# Shaping a minibinder for an Imm1 family immunity protein

The target, a Streptomyces Imm1 family immunity protein or one domain of it: MTTVQVEAFYRAHHLDAPDILTSAEDVDRMLDLLASGEKSETMASLYSKQRENLASGFPDHEFLVGVDRERGVGIVAFSDEVNYFPVGQYRQEGGDVEYCFTGNPREFPAGSEIPIALVRDAVVEFLLTGGKRPECIKWREG

The starting binder, 65 residues long: MSKLSDEEVEEIADRLVSIYRELGLSIIQFAALMVELTEEYGSSSKEDQARVYAMARIFLLVGPR

Computed backbone of the complex, before any changes:
């Protein structure tokens, strides 16, 4: 009977009412919106409702998800007591890569980008496991 | 129980986000810092913590005003 739910924030109006993801189809819809958005709207912040908040009321985890359809890649980052970034598989040049929440840039370590299909797999796993760090990603601590 | 002003809440949230970004805090460290900064301003109330959290989320998603 317990339904998995993820609160997703990727547009300004989500501060009033987050997008609620309950299925892989919902994940695909969110990812399509990130991929089709303007340069300033390429990233989402995800929180599983299956995890209990800290005593302060703050979430005990955060899952960041970004998509760049033009380059065919994206990013995931998981945080709890430690920050986790993917061990990426692309040749990297220059500095950090950047994805944006509604005009707010967030930088990620060079070499952390992964194929969009793997981003999708990670988000679906995060949803269905009730907010566990996806095992389909090879992680490094940041 | 001392109620923080709106200006104090905004200041704490701004400091919190700045430190979070500069030091690359984890979400657990971020939450702990939020409590610590709120206490520095004279409050340990859950109400004020919730106000700071809400403002910090706004700053993380859309930036400071």
């Amino acid at each position: 009977m317990t339904t998995v739910q993820v609160e997703a924030f990727y547009r300004a109006h989500h501060l009033d009412a987050p997008d609620i993801l309950t299925s892989a189809e919902d994940v695909d819809r969110m990812l399509d919106l990130l991929a089709s958005g303007e340069k300033s709207e390429t990233m989402a912040s995800l929180y599983s409702k299956q995890r209990e908040n800290l005593a302060s009321g703050f979430p005990d985890h955060e899952f960041l998800v970004g998509v760049d359809r033009e380059r065919g890649v994206g990013i995931v980052a998981f945080s709890d007591e430690v920050n986790y970034f993917p061990v990426g598989q692309y040749r990297q040049e220059g500095g950090d890569v950047e994805y944006c929440f509604t005009g707010n840039p967030r930088e990620f370590p060079a070499g952390s980008e992964i194929p969009i299909a793997l981003v999708r797999d990670a988000v679906v796993e995060f949803l269905l496991t009730g907010g566990k760090r996806p095992e389909c990603i090879k992680w490094r601590e940041g | 129980m001392s109620k923080l002003s709106d200006e104090e809440v905004e200041e704490i949230a701004d400091r919190l986000v700045s430190i979070y970004r500069e030091l690359g805090l984890s979400i657990i460290q971020f939450a702990a810092l939020m409590v610590e900064l709120t206490e520095e301003y004279g409050s340990s109330s859950k109400e004020d913590q919730a106000r700071v959290y809400a403002m910090a989320r706004i700053f993380l998603l859309v930036g400071p005003r």

The site spans several patches. Binder helix 1 meets target R106, while the following loop and the start of helix 2 run along target S79 to N83. Helices 2 and 3 share target F58, and the end of helix 3 covers target F9, L15 and F101.

All structures and outcomes here are predictions, with no measurements behind them. Each variant makes substitutions in the parent, the best binder so far.

## The end of helix 3 and the start of helix 2

Problem: Predict the outcome of L61->M on complex formation with the target.

Solution: Complex formation is predicted to be essentially unaffected, so the parent stays. Like leucine, methionine in helix 3 rests against target F9, L15 and F101, with backbone hydrogen bonds to T102 and N104. Binder V62 loses target A12, but the similar hydrophobic side chains seem interchangeable here.

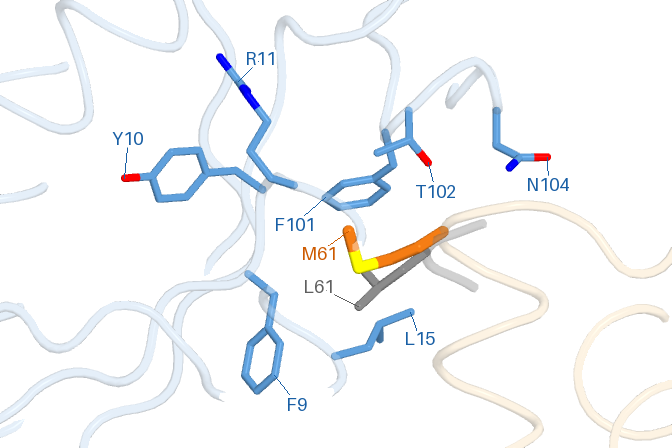
L61->M beside target F9, L15 and F101, with the old side chain gray, the new one orange and target residues blue. Throughout, dashed lines are the polar contacts of just the one model drawn; the description keeps to bonds found in a majority of the models.

Problem: Could you estimate whether I28->Q with A31->K strengthens, weakens or preserves binding?

Solution: It weakens binding greatly, by this estimate, and is dropped. In the parent's helix 2, I28 lies against target L54, D60, D80 and E81, and A31 against target F58. The variant cannot be placed reliably, so its contacts are unknown. Burying polar or charged groups here may be costly.

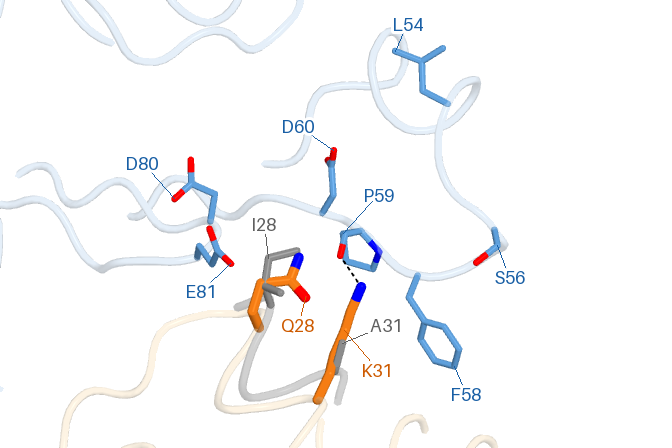
I28->Q and A31->K near target L54, F58 and D80.

Problem: Classify the effect of L60->T with V62->L on affinity: enhancing, neutral or detrimental?

Solution: Neutral, as modelled, and neither is kept. Binder L60 only grazes the target, whereas T60 makes a backbone hydrogen bond to target N104. Binder L62 still covers target A12 and L15 but gives up valine's backbone bond to N104, and binder L25 loses its bond to target N83. Gains and losses may cancel.

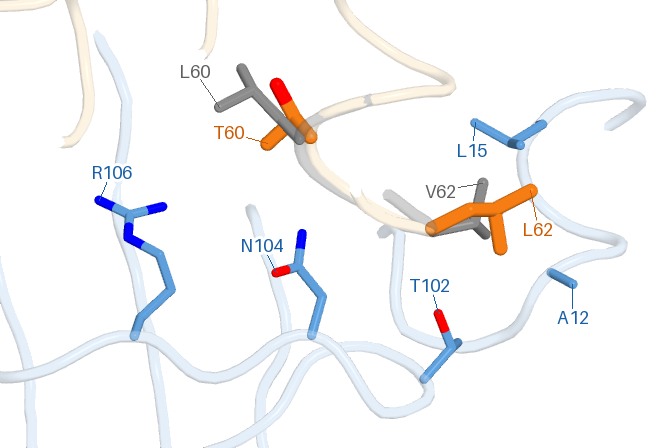
L60->T and V62->L near target A12, L15 and N104.

Problem: State how I27->S with A31->W alters the interaction with the target.

Solution: The predicted interaction is diminished, and the parent stands. Binder I27 originally nestles among target H61, E62, S79 and D80. Serine may leave that space underfilled, or tryptophan may crowd target F58, but the variant's placement is too uncertain to tell.

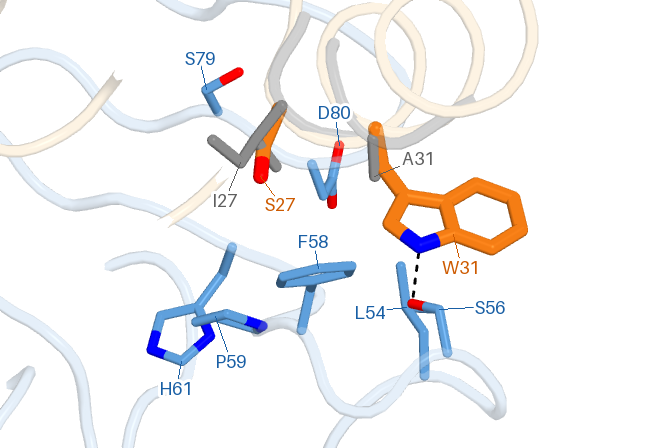
I27->S and A31->W near target F58, H61 and S79.

Problem: Predict how Y53->W with I58->L affects complex formation.

Solution: Little change is predicted, so neither carries forward. In helix 3, either aromatic at position 53 lies against target F58 and P59, and either isomer at binder position 58 touches target L15. Binder R57 also reaches L15 now. Conserved chemistry probably explains the tie.

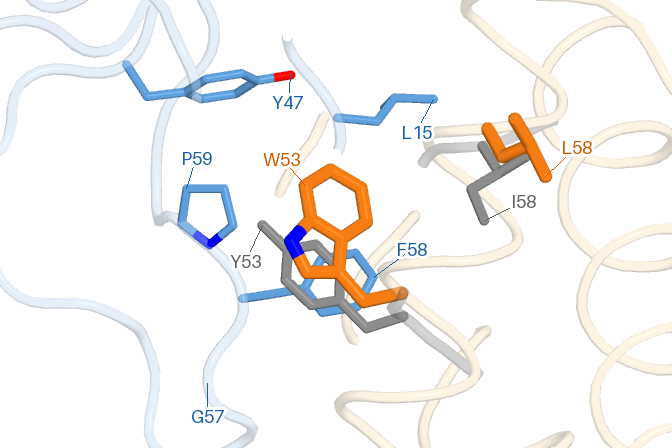
Y53->W and I58->L near target L15, F58 and P59.

Problem: By your best estimate, does S26->I with I28->N strengthen, weaken or preserve binding?

Solution: Estimated binding weakens sharply, and the pair is discarded. The binder's loop residue S26 hydrogen bonds to the backbone of target D80 and E81, which an isoleucine side chain cannot do. Asparagine meanwhile puts an amide where binder I28 meets target L54. Either could be responsible, and no dependable arrangement emerges to inspect.

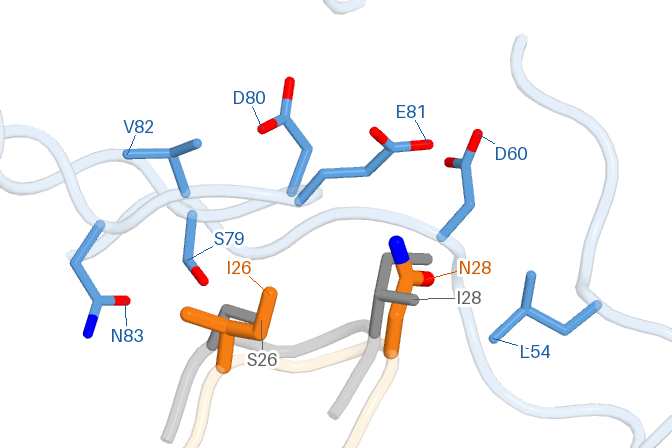
S26->I and I28->N near target L54, D80 and E81.

## The hydrophobic patches at target L15 and F58

Problem: Is I58->M enhancing, neutral or detrimental for affinity?

Solution: Neutral in the prediction, leaving the parent in place. Methionine touches target L15 just as isoleucine does, although binder L61 loses its backbone bond to target N104. This position appears to accept several aliphatic shapes.

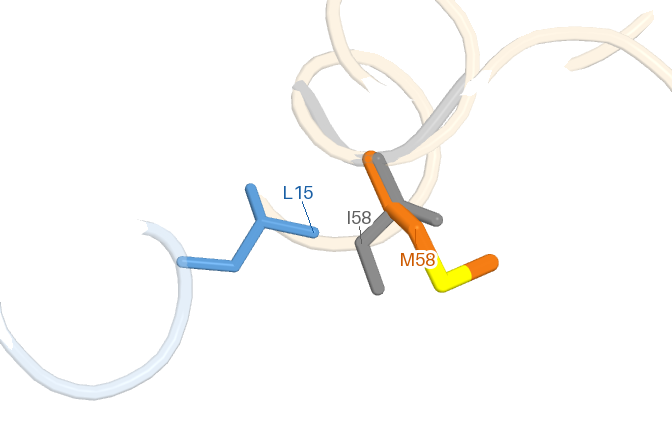
I58->M beside target L15.

Problem: State how F30->I with L61->R alters the interaction.

Solution: The computed interaction is about the same, and the parent remains. Binder I30 keeps phenylalanine's contact with target F58. Binder R61 loses target F101 but still touches F9 and L15 and adds hydrogen bonds to target S45 and Y47, while binder L25 loses its bond to target N83. Arginine's long stem and polar tip may offset the losses.

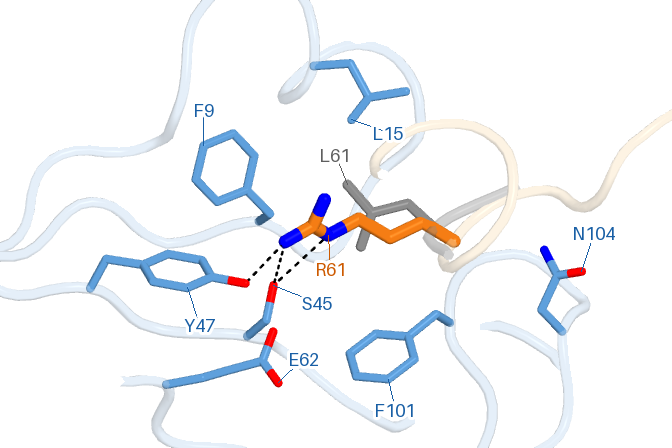
L61->R among target F9, L15, S45 and Y47.

Problem: Predict the outcome of A31->I on complex formation.

Solution: Complex formation is predicted to be strongly favoured, and this variant becomes the parent. Alanine touches only target F58, whereas isoleucine reaches both L54 and F58, probably filling hydrophobic space that a methyl group leaves open.

Other contacts adjust too. Binder R21 bonds to the backbone of target P105, and binder Q49 meets target F58 as binder F30 leaves it. Backbone bonding to target N104 passes from binder L61 and V62 to binder F59.

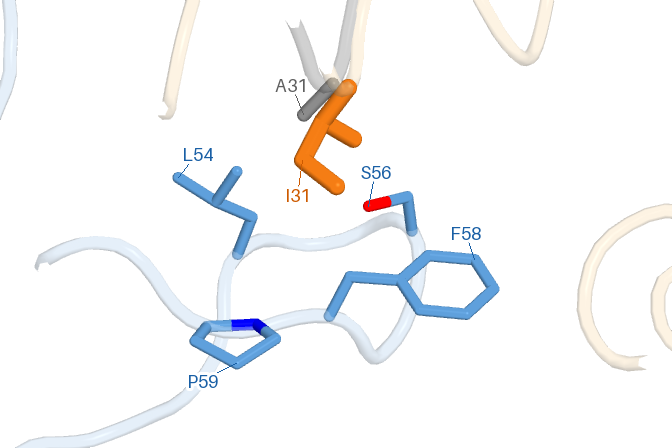
A31->I beside target L54 and F58.

Problem: Would you estimate that I28->V with L61->M strengthens, weakens or preserves binding?

Solution: It strengthens binding, by this estimate, and both enter the parent. The smaller V28 retains contact with target L54, D80 and E81, including the backbone pairing with D80. Binder M61 keeps target L15 and F101 and adds F9, Y10 and R11. That wider coverage may help, but L61->M alone makes little difference in the starting binder, so neither substitution can take sole credit.

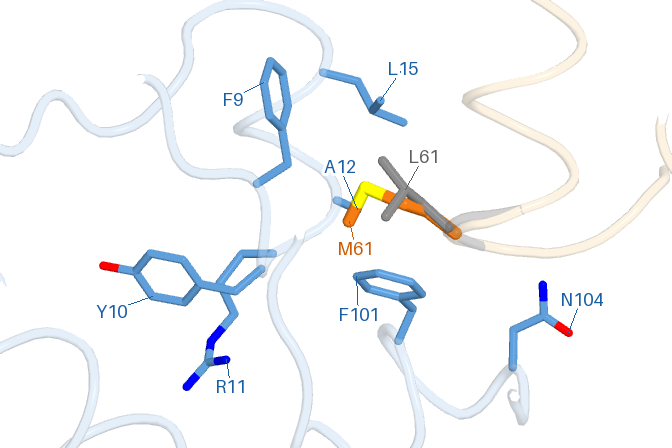
L61->M among target F9, Y10, R11, L15 and F101.

Problem: Classify V35->L with V62->L: enhancing, neutral or detrimental for affinity?

Solution: Enhancing, as computed, and both carry forward. In helix 2, L35 brushes target S56 and F58, where valine makes no lasting contact. Position 62 goes from glancing contacts to settling against target A12, L15 and T102, while binder I58 leaves L15. Leucine's longer reach plausibly helps at one or both positions.

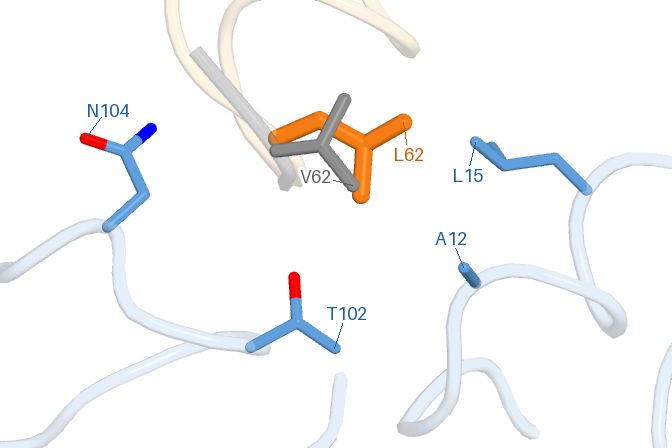
V62->L beside target A12, L15 and T102.

## The surface around target H61 and S79

Problem: State how S18->T with I27->F alters the interaction.

Solution: The modelled interaction is largely unaltered, and neither is adopted. Position 18 in helix 1 has no persistent target contact either way. Binder F27 keeps target H61 and S79, adds Y47, P59 and E62, and exchanges packing against D80 for backbone pairing with it. The richer contacts do not explain the tie.

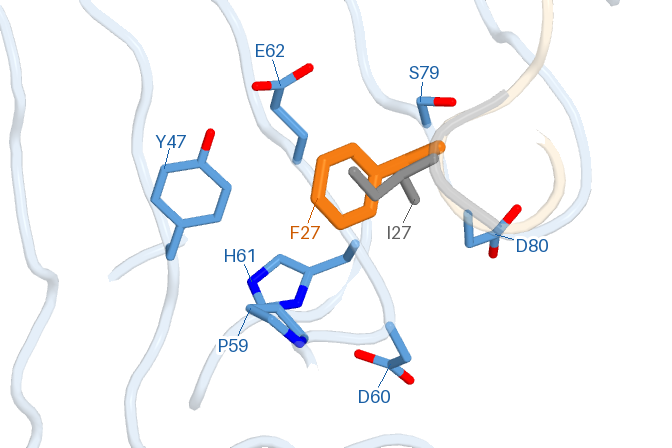
I27->F among target Y47, P59, H61 and S79.

Problem: Predict the outcome of I27->Y with M61->K on complex formation.

Solution: Complex formation is predicted to be strongly disfavoured, so the parent stays. The binder shifts: Y27 lies against target M43, F101 and R106 instead of H61, S79 and D80, and K61 leaves the hydrophobic patch for target E107. Binder Y20 also stops packing against target R106. Tyrosine's hydroxyl, lysine's charge or both may suit the original arrangement poorly.

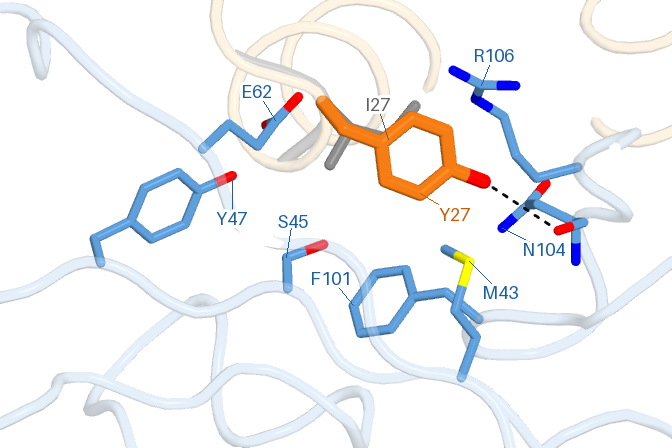
I27->Y near target M43, F101 and R106, with the parent overlaid on the variant.

Problem: Could you estimate whether I27->F alone strengthens, weakens or preserves binding?

Solution: It preserves binding, by this estimate, and isoleucine stays. The ring again adds target Y47, P59 and E62, while binder Y20 bonds to target E62 and binder V28 touches target D60. There seems to be room for phenylalanine, but no reward for the extra bulk.

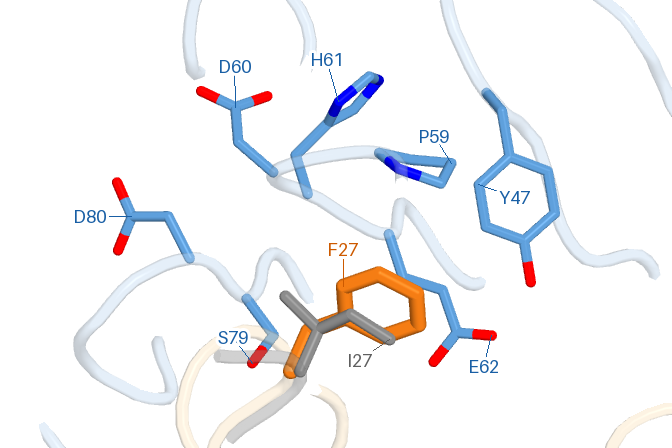
I27->F near target Y47, P59 and E62.

## The contacts at target R106 and F58

Problem: Classify the effect of Y20->A on affinity: enhancing, neutral or detrimental?

Solution: Highly detrimental in the prediction, so tyrosine is kept. In helix 1, Y20 both lies against target R106 and hydrogen bonds to it. Alanine has neither ring nor hydroxyl, and the variant finds no reliable placement, suggesting that this tyrosine is an anchor.

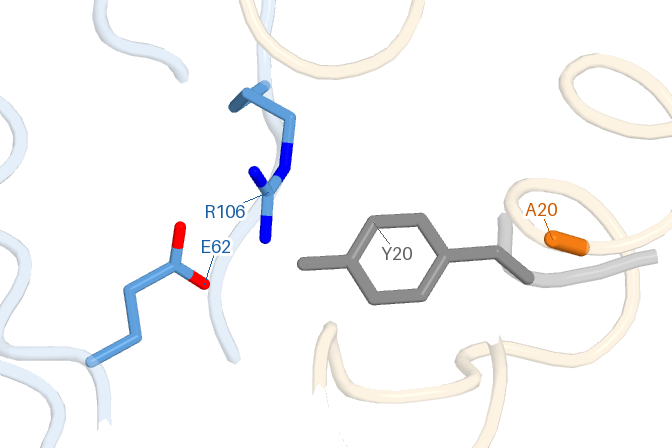
Y20->A near target E62 and R106, with the variant overlaid on the parent.

Problem: State how A50->E alters the interaction.

Solution: It leaves the predicted interaction much as it is, and the parent stands. Alanine in helix 3 skims target F58, whereas glutamate rests against it, as does binder K46. Any gain from glutamate's carbon stem may be offset by having a charge near the ring.

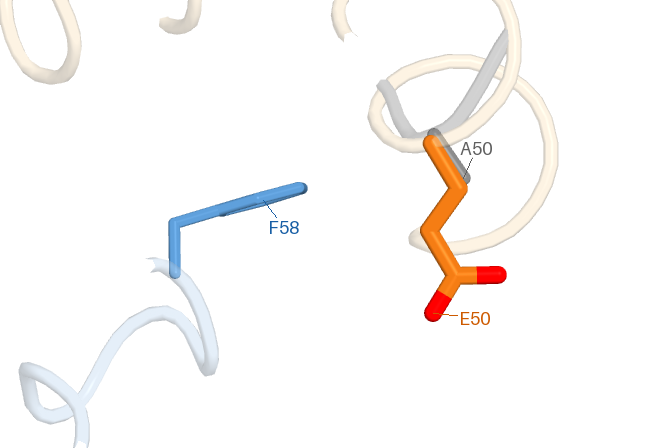
A50->E beside target F58.

## The whole interface

The best design carries I28->V, A31->I, V35->L, L61->M and V62->L. Its interface is confidently modelled, and it is predicted to be far better than the start.

Its sequence: MSKLSDEEVEEIADRLVSIYRELGLSIVQFIALMLELTEEYGSSSKEDQARVYAMARIFLMLGPR

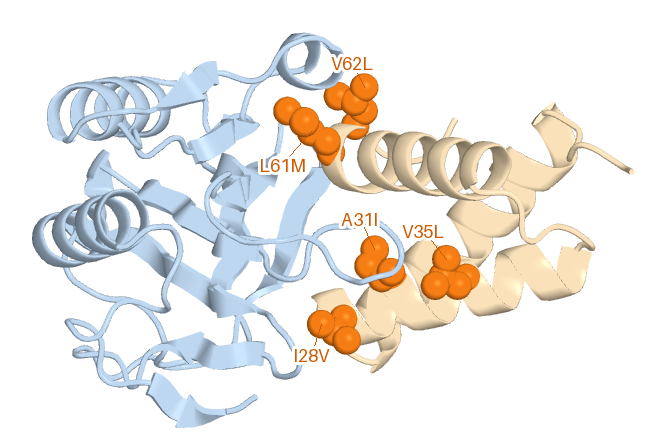
The final complex, with the target pale blue, the binder pale orange and side chains that differ from the start as orange spheres.

The predictions favour tyrosine at binder position 20 against target R106, and isoleucine at 31 spanning target L54 and F58. Single substitutions support both. Between them, binder residues 24 to 28 hydrogen bond along target S79 to N83, with serine at 26, isoleucine or phenylalanine at 27, and a compact hydrophobic residue at 28.

In helix 3, they favour keeping an aromatic at 53 over target F58 and P59, and hydrophobic residues at 61 and 62 around target L15. Binder M61 helps in company with V28, and L62 with L35. Binder positions 30, 50 and 58 tolerate the substitutions tried.

The predictions argue against trimming binder Y20 to alanine. Less certainly, since these changes come in pairs, they also discourage polar side chains at 27 or 28, isoleucine at 26, lysine or tryptophan at 31, and lysine at 61, although arginine is tolerated there.